# Shaping an antibody against a grapevine alanine–tRNA ligase

Our starting design is an antibody Fv whose heavy chain lies across the target's strands, while its third heavy loop, CDR-H3, joins the light chain on a neighbouring helical patch. The target is alanine–tRNA ligase from Vitis vinifera, possibly just one domain of it.

Target: MDWSPTKLLYYDHMFLLQSSATLLSFFKGDDGRRALILDSTIFHPQGGGQPSDTGFIAISESDIKFIVQDVRSKDGVVFHYGFIENSNEELESKLEKGKEVSLHVDESRRKLNSRYRMASI

Starting design: VH: QVQLVQSGSELKKPGASVKVSCKASGYTLTLNPMNWVRQAPGQGLEWMGWINTYTGKPTYAQGFTGRFVFSLDTSVSTAYLQISSLKAEDTAVYYCARLQVRITVLGKSYISLDVWGQGTTVTVSS VL: DIQMTQSPSTLSASVGDRVTITCRASQSIYDELAWYQQKPGKAPKLLIYKADNLQSGVPSRFSGSGSGTEFTLTISSLQPDDFATYYCQQLYSLPLTFGQGTKLEIK

Every structure and every verdict on binding here is a prediction from a modelled interface, not a measurement. Numbering runs sequentially along each chain; residues marked heavy or light are the antibody's, and all others are the target's.

At the outset, heavy Thr30 and Thr53 hydrogen-bond to Gln18, heavy Tyr54 rests against Phe56, Ala58 and His104, and heavy Lys57 pairs with Glu107. Light Leu94 covers Phe15. Each round modifies the current lead, the best design so far, and is compared with it.

## CDR-H3 and the light-chain loops

We begin in CDR-H3, with arginine in place of heavy Thr104. The modelled interface is about as good as before. Threonine only grazes Lys7 and arginine finds no lasting partner, so we keep the starting design.

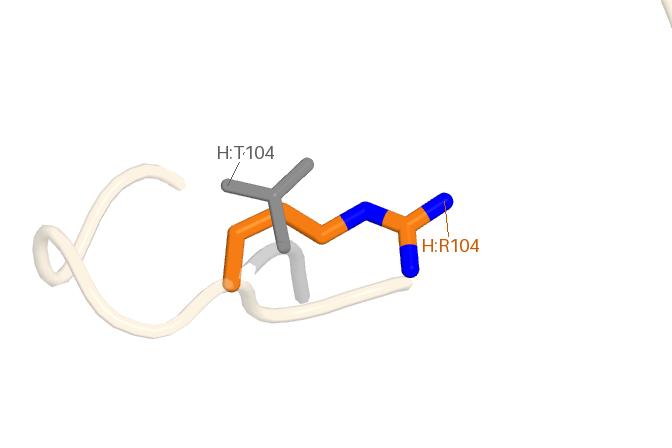
Arginine in place of heavy Thr104, with the old binder overlaid on the new pose, the old side chain gray and the new orange; target residues, blue in these close-ups, are too distant to draw. Each close-up shows one of several predicted models, with close polar atoms joined by dashes; the description keeps to bonds found in a majority of the models.

Proline in place of light Tyr92, in CDR-L3, is predicted to stabilize the complex and gives us a new lead. Tyrosine brushes Phe15; proline brushes both Phe15 and His13. The pose shifts, heavy Trp50 leaves Phe15, and light Glu32 stops packing against His13. These contacts hardly explain the gain, though proline's restricted backbone may favor the new seating.

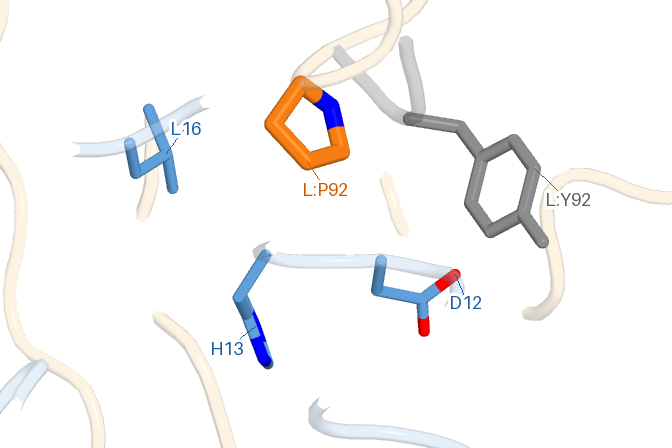
Proline in place of light Tyr92 near Asp12, His13 and Leu16, with the old binder overlaid on the new pose.

The next round puts arginine in place of heavy Lys108 and asparagine in place of heavy Ser109, both in CDR-H3, plus threonine in place of light Asn53 in CDR-L2. Predicted binding holds level, and the lead stays. Heavy 109 trades a glancing touch on His13 for one on Leu9, while the other positions never settle on the target.

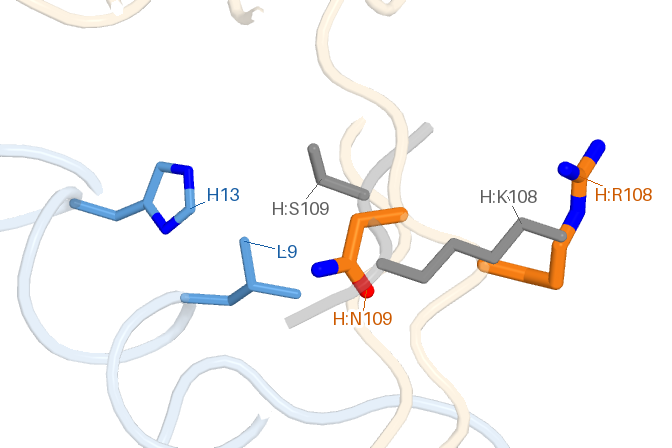
Asparagine in place of heavy Ser109 and arginine in place of heavy Lys108, with Leu9 and His13.

## Around Val78 and Thr41

Now we take glutamine in place of heavy Asn32 in CDR-H1, glutamine in place of heavy Val105 in CDR-H3, and tyrosine in place of light Ser28 in CDR-L1. The modelled interface is essentially unchanged in quality, so none is kept. Heavy 32 turns a faint contact with Gln18 and Ser20 into a hydrogen bond to Ser20, heavy 105 adds Val77 to its packing on Val78, and light 28 remains unengaged. Heavy Arg102 also gains a salt bridge to Asp39. Extra contacts need not add up to a better design.

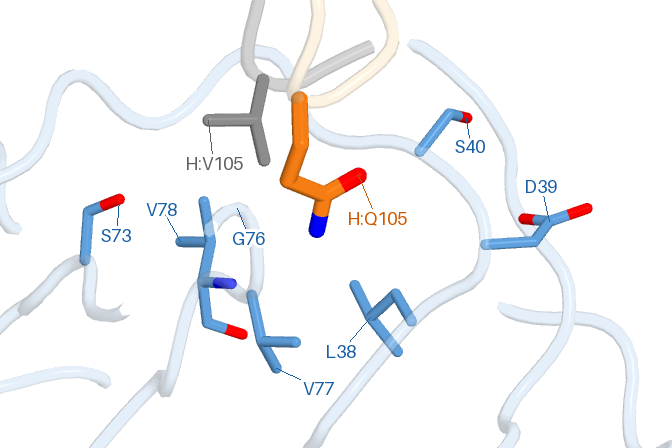
Glutamine in place of heavy Val105, with target residues including Asp39, Gly76, Val77 and Val78.

With threonine in place of heavy Val105 alone, the modelled interface deteriorates. Valine lies against Val78, whereas the similarly shaped but polar threonine makes no steady contact here. Heavy Ile111 gains His13, but heavy Thr28 loses its hydrogen bond to Ser60. Losing the Val78 packing plausibly contributes, and we retain valine.

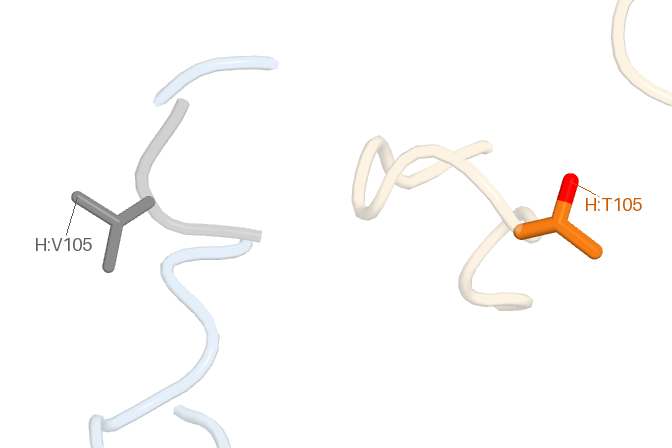
Threonine in place of heavy Val105, with the old binder overlaid on the new pose and no target residue near enough to draw.

Histidine in place of heavy Ile103, also in CDR-H3, is predicted to diminish binding and is dropped. In the current lead, isoleucine packs against Ile42 and forms a backbone-to-backbone hydrogen bond with Thr41. Histidine lies against Ser40 and Thr41 and bonds to the latter's backbone, but the pose moves. Heavy Trp50 regains Phe15 while contacts with Ser60, Val78 and Val101 disappear, suggesting that the polar ring fits at its neighbours' expense.

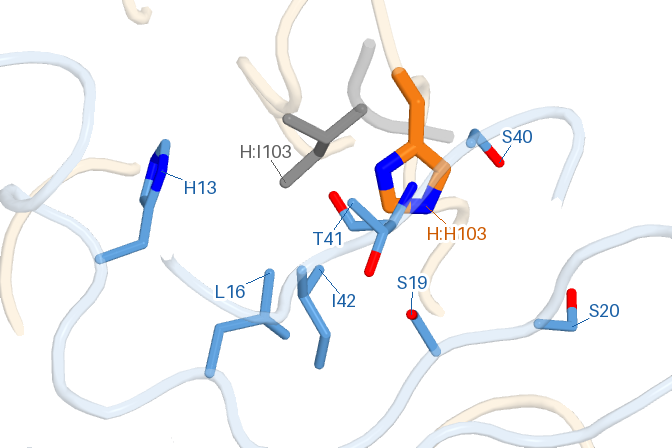
Histidine in place of heavy Ile103, with target residues including Ser40, Thr41 and Ile42.

Staying in CDR-H3, we combine tryptophan in place of heavy Gln100, threonine in place of heavy Val105, and arginine in place of heavy Leu106. The modelled interface improves, and all three carry forward. Heavy 100 only skims Ser20 before and after, and heavy 106 has no stable partner either way. This time threonine preserves the Val78 packing and hydrogen-bonds to the backbone of Gly76. Since it fares worse alone, its neighbours may help position it, but no single substitution can claim the gain.

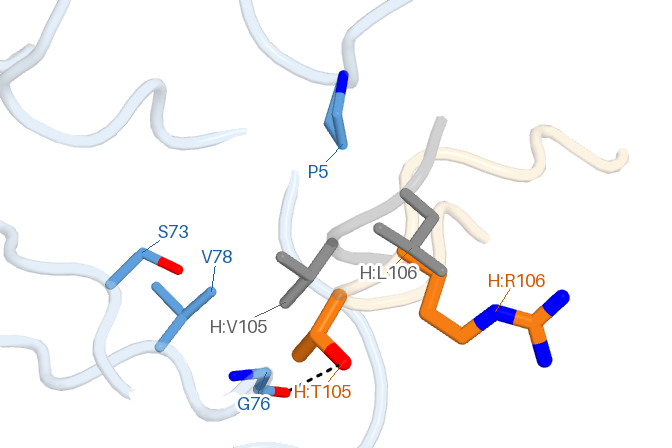
Threonine in place of heavy Val105 and arginine in place of heavy Leu106, with Pro5, Ser73, Gly76 and Val78.

## CDR-L1 and the helical patch

Glutamine in place of light Tyr30 leaves predicted stability about the same. The aromatic ring packs against Leu8 and Asp12, and glutamine gives up both, so that packing seems dispensable here. The lead keeps its tyrosine.

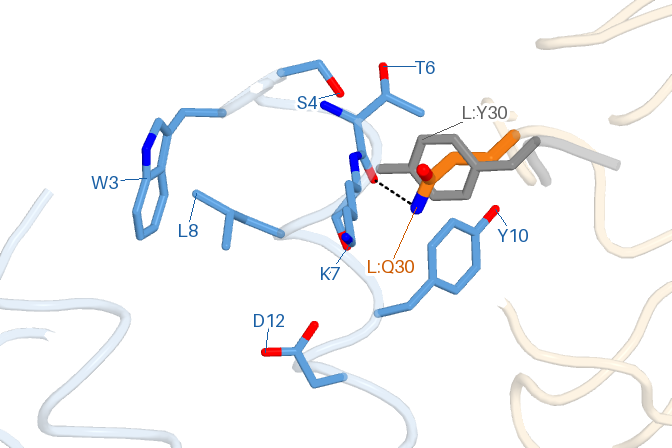
Glutamine in place of light Tyr30, with target residues including Lys7, Leu8 and Asp12.

Proline in place of light Glu32 is predicted to boost binding, and this becomes the current lead. Glutamate hydrogen-bonds to His13 but holds its negative charge near Asp12. Proline makes no lasting contact, so relief of that repulsion may outweigh the lost bond. Light Tyr30 also moves off Asp12 onto the nonpolar Pro5 and Leu9, while heavy Ile103 releases Ile42.

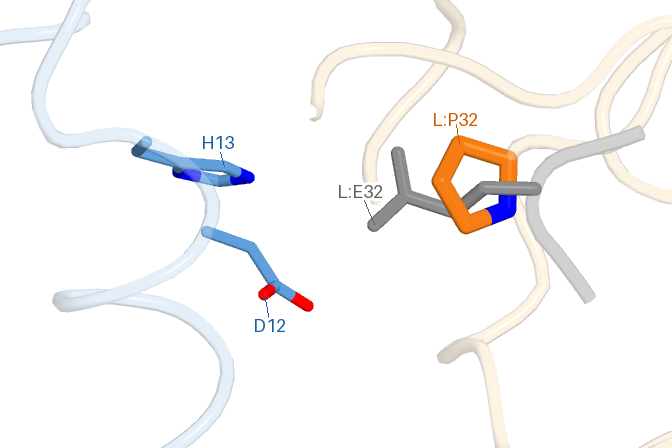
Proline in place of light Glu32, with Asp12 and His13.

## CDR-H3 and the surface from Phe15 to Ser20

Arginine in place of heavy Ile103 is predicted to destabilize the complex severely. Isoleucine now packs against His13, with its backbone hydrogen-bonded to Ser40 and Thr41. Arginine abandons all of this for Lys7, and the light chain loses packing on Pro5 and His13. A long, charged side chain apparently cannot hold the loop in the same place, so isoleucine stays.

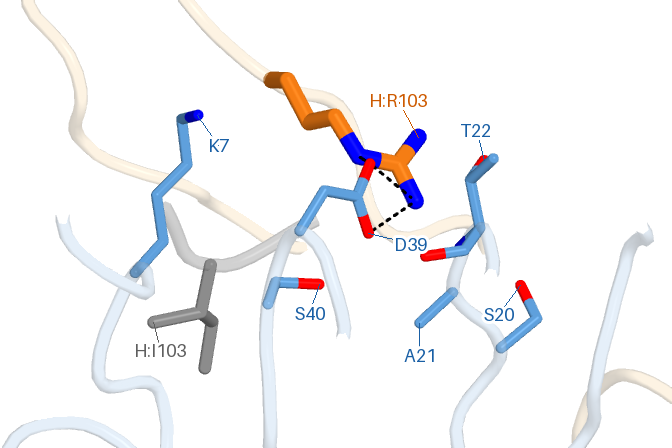
Arginine in place of heavy Ile103, with the old binder overlaid on the new pose and target residues including Lys7, Asp39 and Ser40.

With serine in place of heavy Ile103, the modelled interface deteriorates too, though less sharply, and the lead stands. Serine likewise ends up against Lys7. Heavy Val101 loses Leu16, which heavy Trp50 picks up, and heavy Arg102 loses its bonds to Ser20. Aromatic, long and small polar replacements all fall short, suggesting that isoleucine's branched, nonpolar shape positions the surrounding backbone.

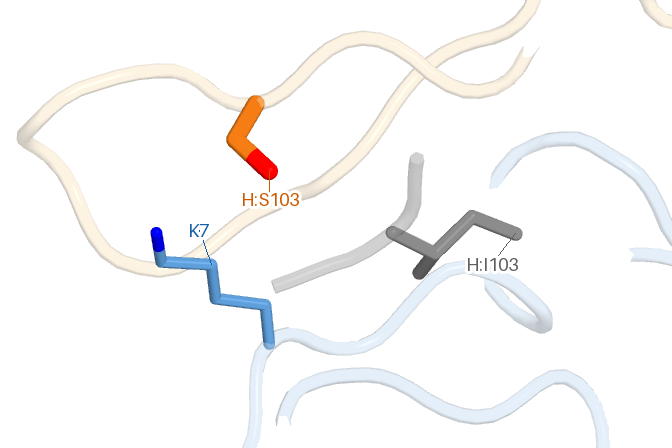
Serine in place of heavy Ile103 beside Lys7, with the old binder overlaid on the new pose.

Next come arginine in place of heavy Ile51 in CDR-H2, isoleucine in place of heavy Leu99 in CDR-H3, and tryptophan in place of light Leu94 in CDR-L3. Predicted binding diminishes greatly, and the set is discarded. Heavy 51 still skims Gln18, heavy 99 loses a faint touch on Leu16, and light 94 still covers Phe15. Heavy Ile111 gains His13, while the light chain loses packing there and on Leu9. Added bulk might disturb the loops, but these modest changes identify no culprit.

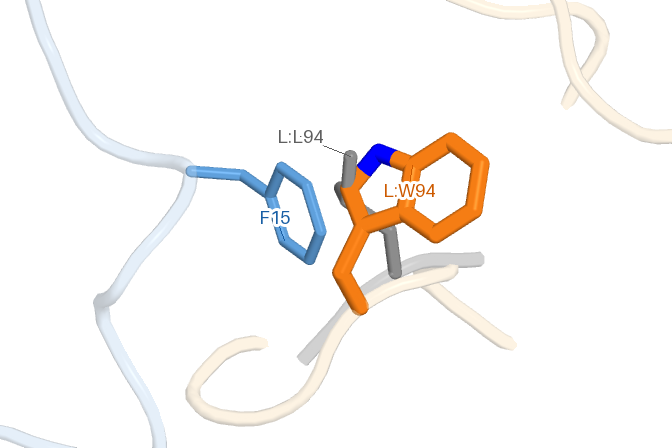
Tryptophan in place of light Leu94, with Phe15.

Tyrosine in place of heavy Leu99 neither boosts nor diminishes predicted binding appreciably. The larger ring turns a slight touch on Leu16 into real packing, and heavy Arg102 gains packing against Ser20. There seems to be room for the ring but little reward, so leucine remains.

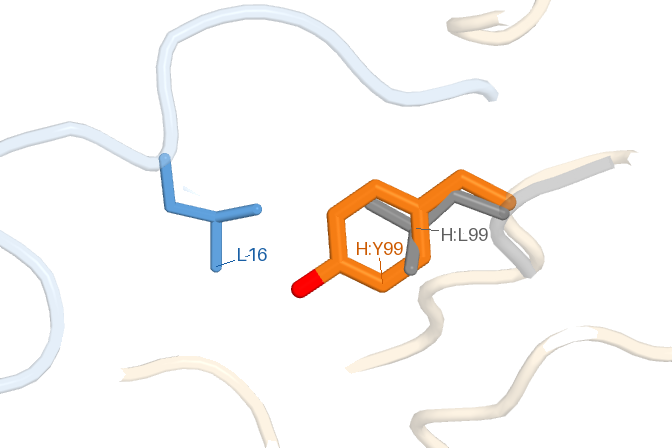
Tyrosine in place of heavy Leu99, with Leu16.

With histidine in place of heavy Arg102, the modelled interface deteriorates drastically, and the lead is unchanged. Arginine hydrogen-bonds to both the backbone and side chain of Ser20 and lies against Ser40; the shorter histidine holds neither residue. The pose shifts, heavy Asn32 loses Ser20, and heavy Val101 leaves Leu16 and Ser19, moving with heavy Ile103 toward Leu9. Arginine's reach and hydrogen-bond donors probably anchor the loop.

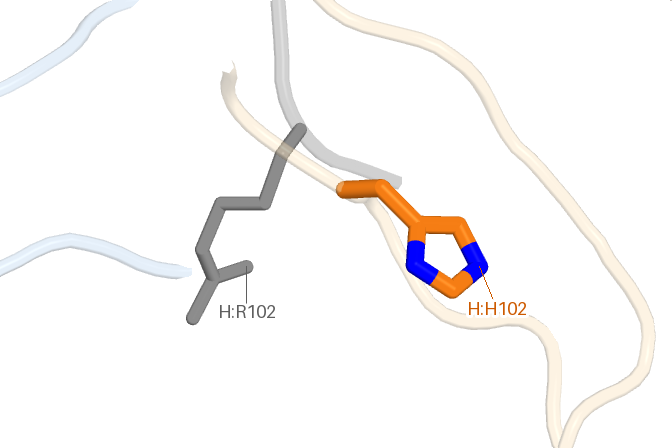
Histidine in place of heavy Arg102, with the old binder overlaid on the new pose and no target residue near enough to draw.

## What this target wants

The best design overall carries light Pro32 and Pro92 with heavy Trp100, Thr105 and Arg106. Its interface is confidently modelled, and it is predicted to bind far better than the start.

Final design: VH: QVQLVQSGSELKKPGASVKVSCKASGYTLTLNPMNWVRQAPGQGLEWMGWINTYTGKPTYAQGFTGRFVFSLDTSVSTAYLQISSLKAEDTAVYYCARLWVRITTRGKSYISLDVWGQGTTVTVSS VL: DIQMTQSPSTLSASVGDRVTITCRASQSIYDPLAWYQQKPGKAPKLLIYKADNLQSGVPSRFSGSGSGTEFTLTISSLQPDDFATYYCQQLPSLPLTFGQGTKLEIK

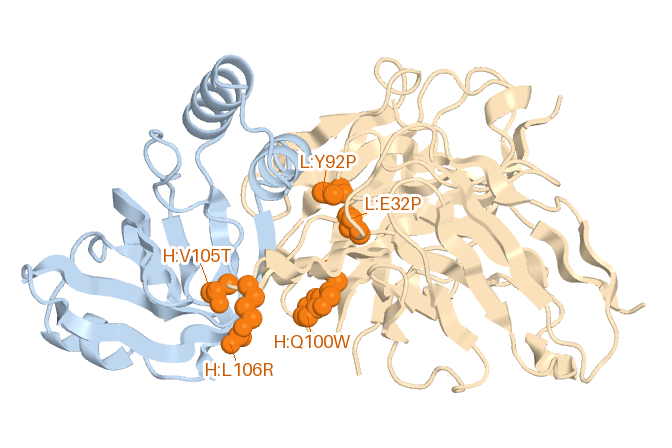
The final complex, with the target pale blue, the binder pale orange and side chains that differ from the start as orange spheres.

The predictions favor a CDR-H3 anchored by arginine at heavy 102, bonding to Ser20, and isoleucine at heavy 103, whose backbone meets Ser40 and Thr41. Heavy 105 does best when it reaches Val78, which threonine manages only alongside its altered neighbours. On the light chain, they favor proline at 32 and 92, near Asp12 and His13.

The supporting contacts persist from the start, though most are never varied: hydrogen bonds from heavy Thr30 and Thr53 to Gln18, the aromatic heavy Tyr54 against Phe56, Ala58 and His104, the positive heavy Lys57 opposite Glu107, and the nonpolar light Leu94 on Phe15.

The models argue against a negative charge beside Asp12, polar or charged replacements at heavy 103, and histidine at heavy 102. Above all, they disfavor substitutions that pull CDR-H3 away from Ser20, Ser40 and Thr41.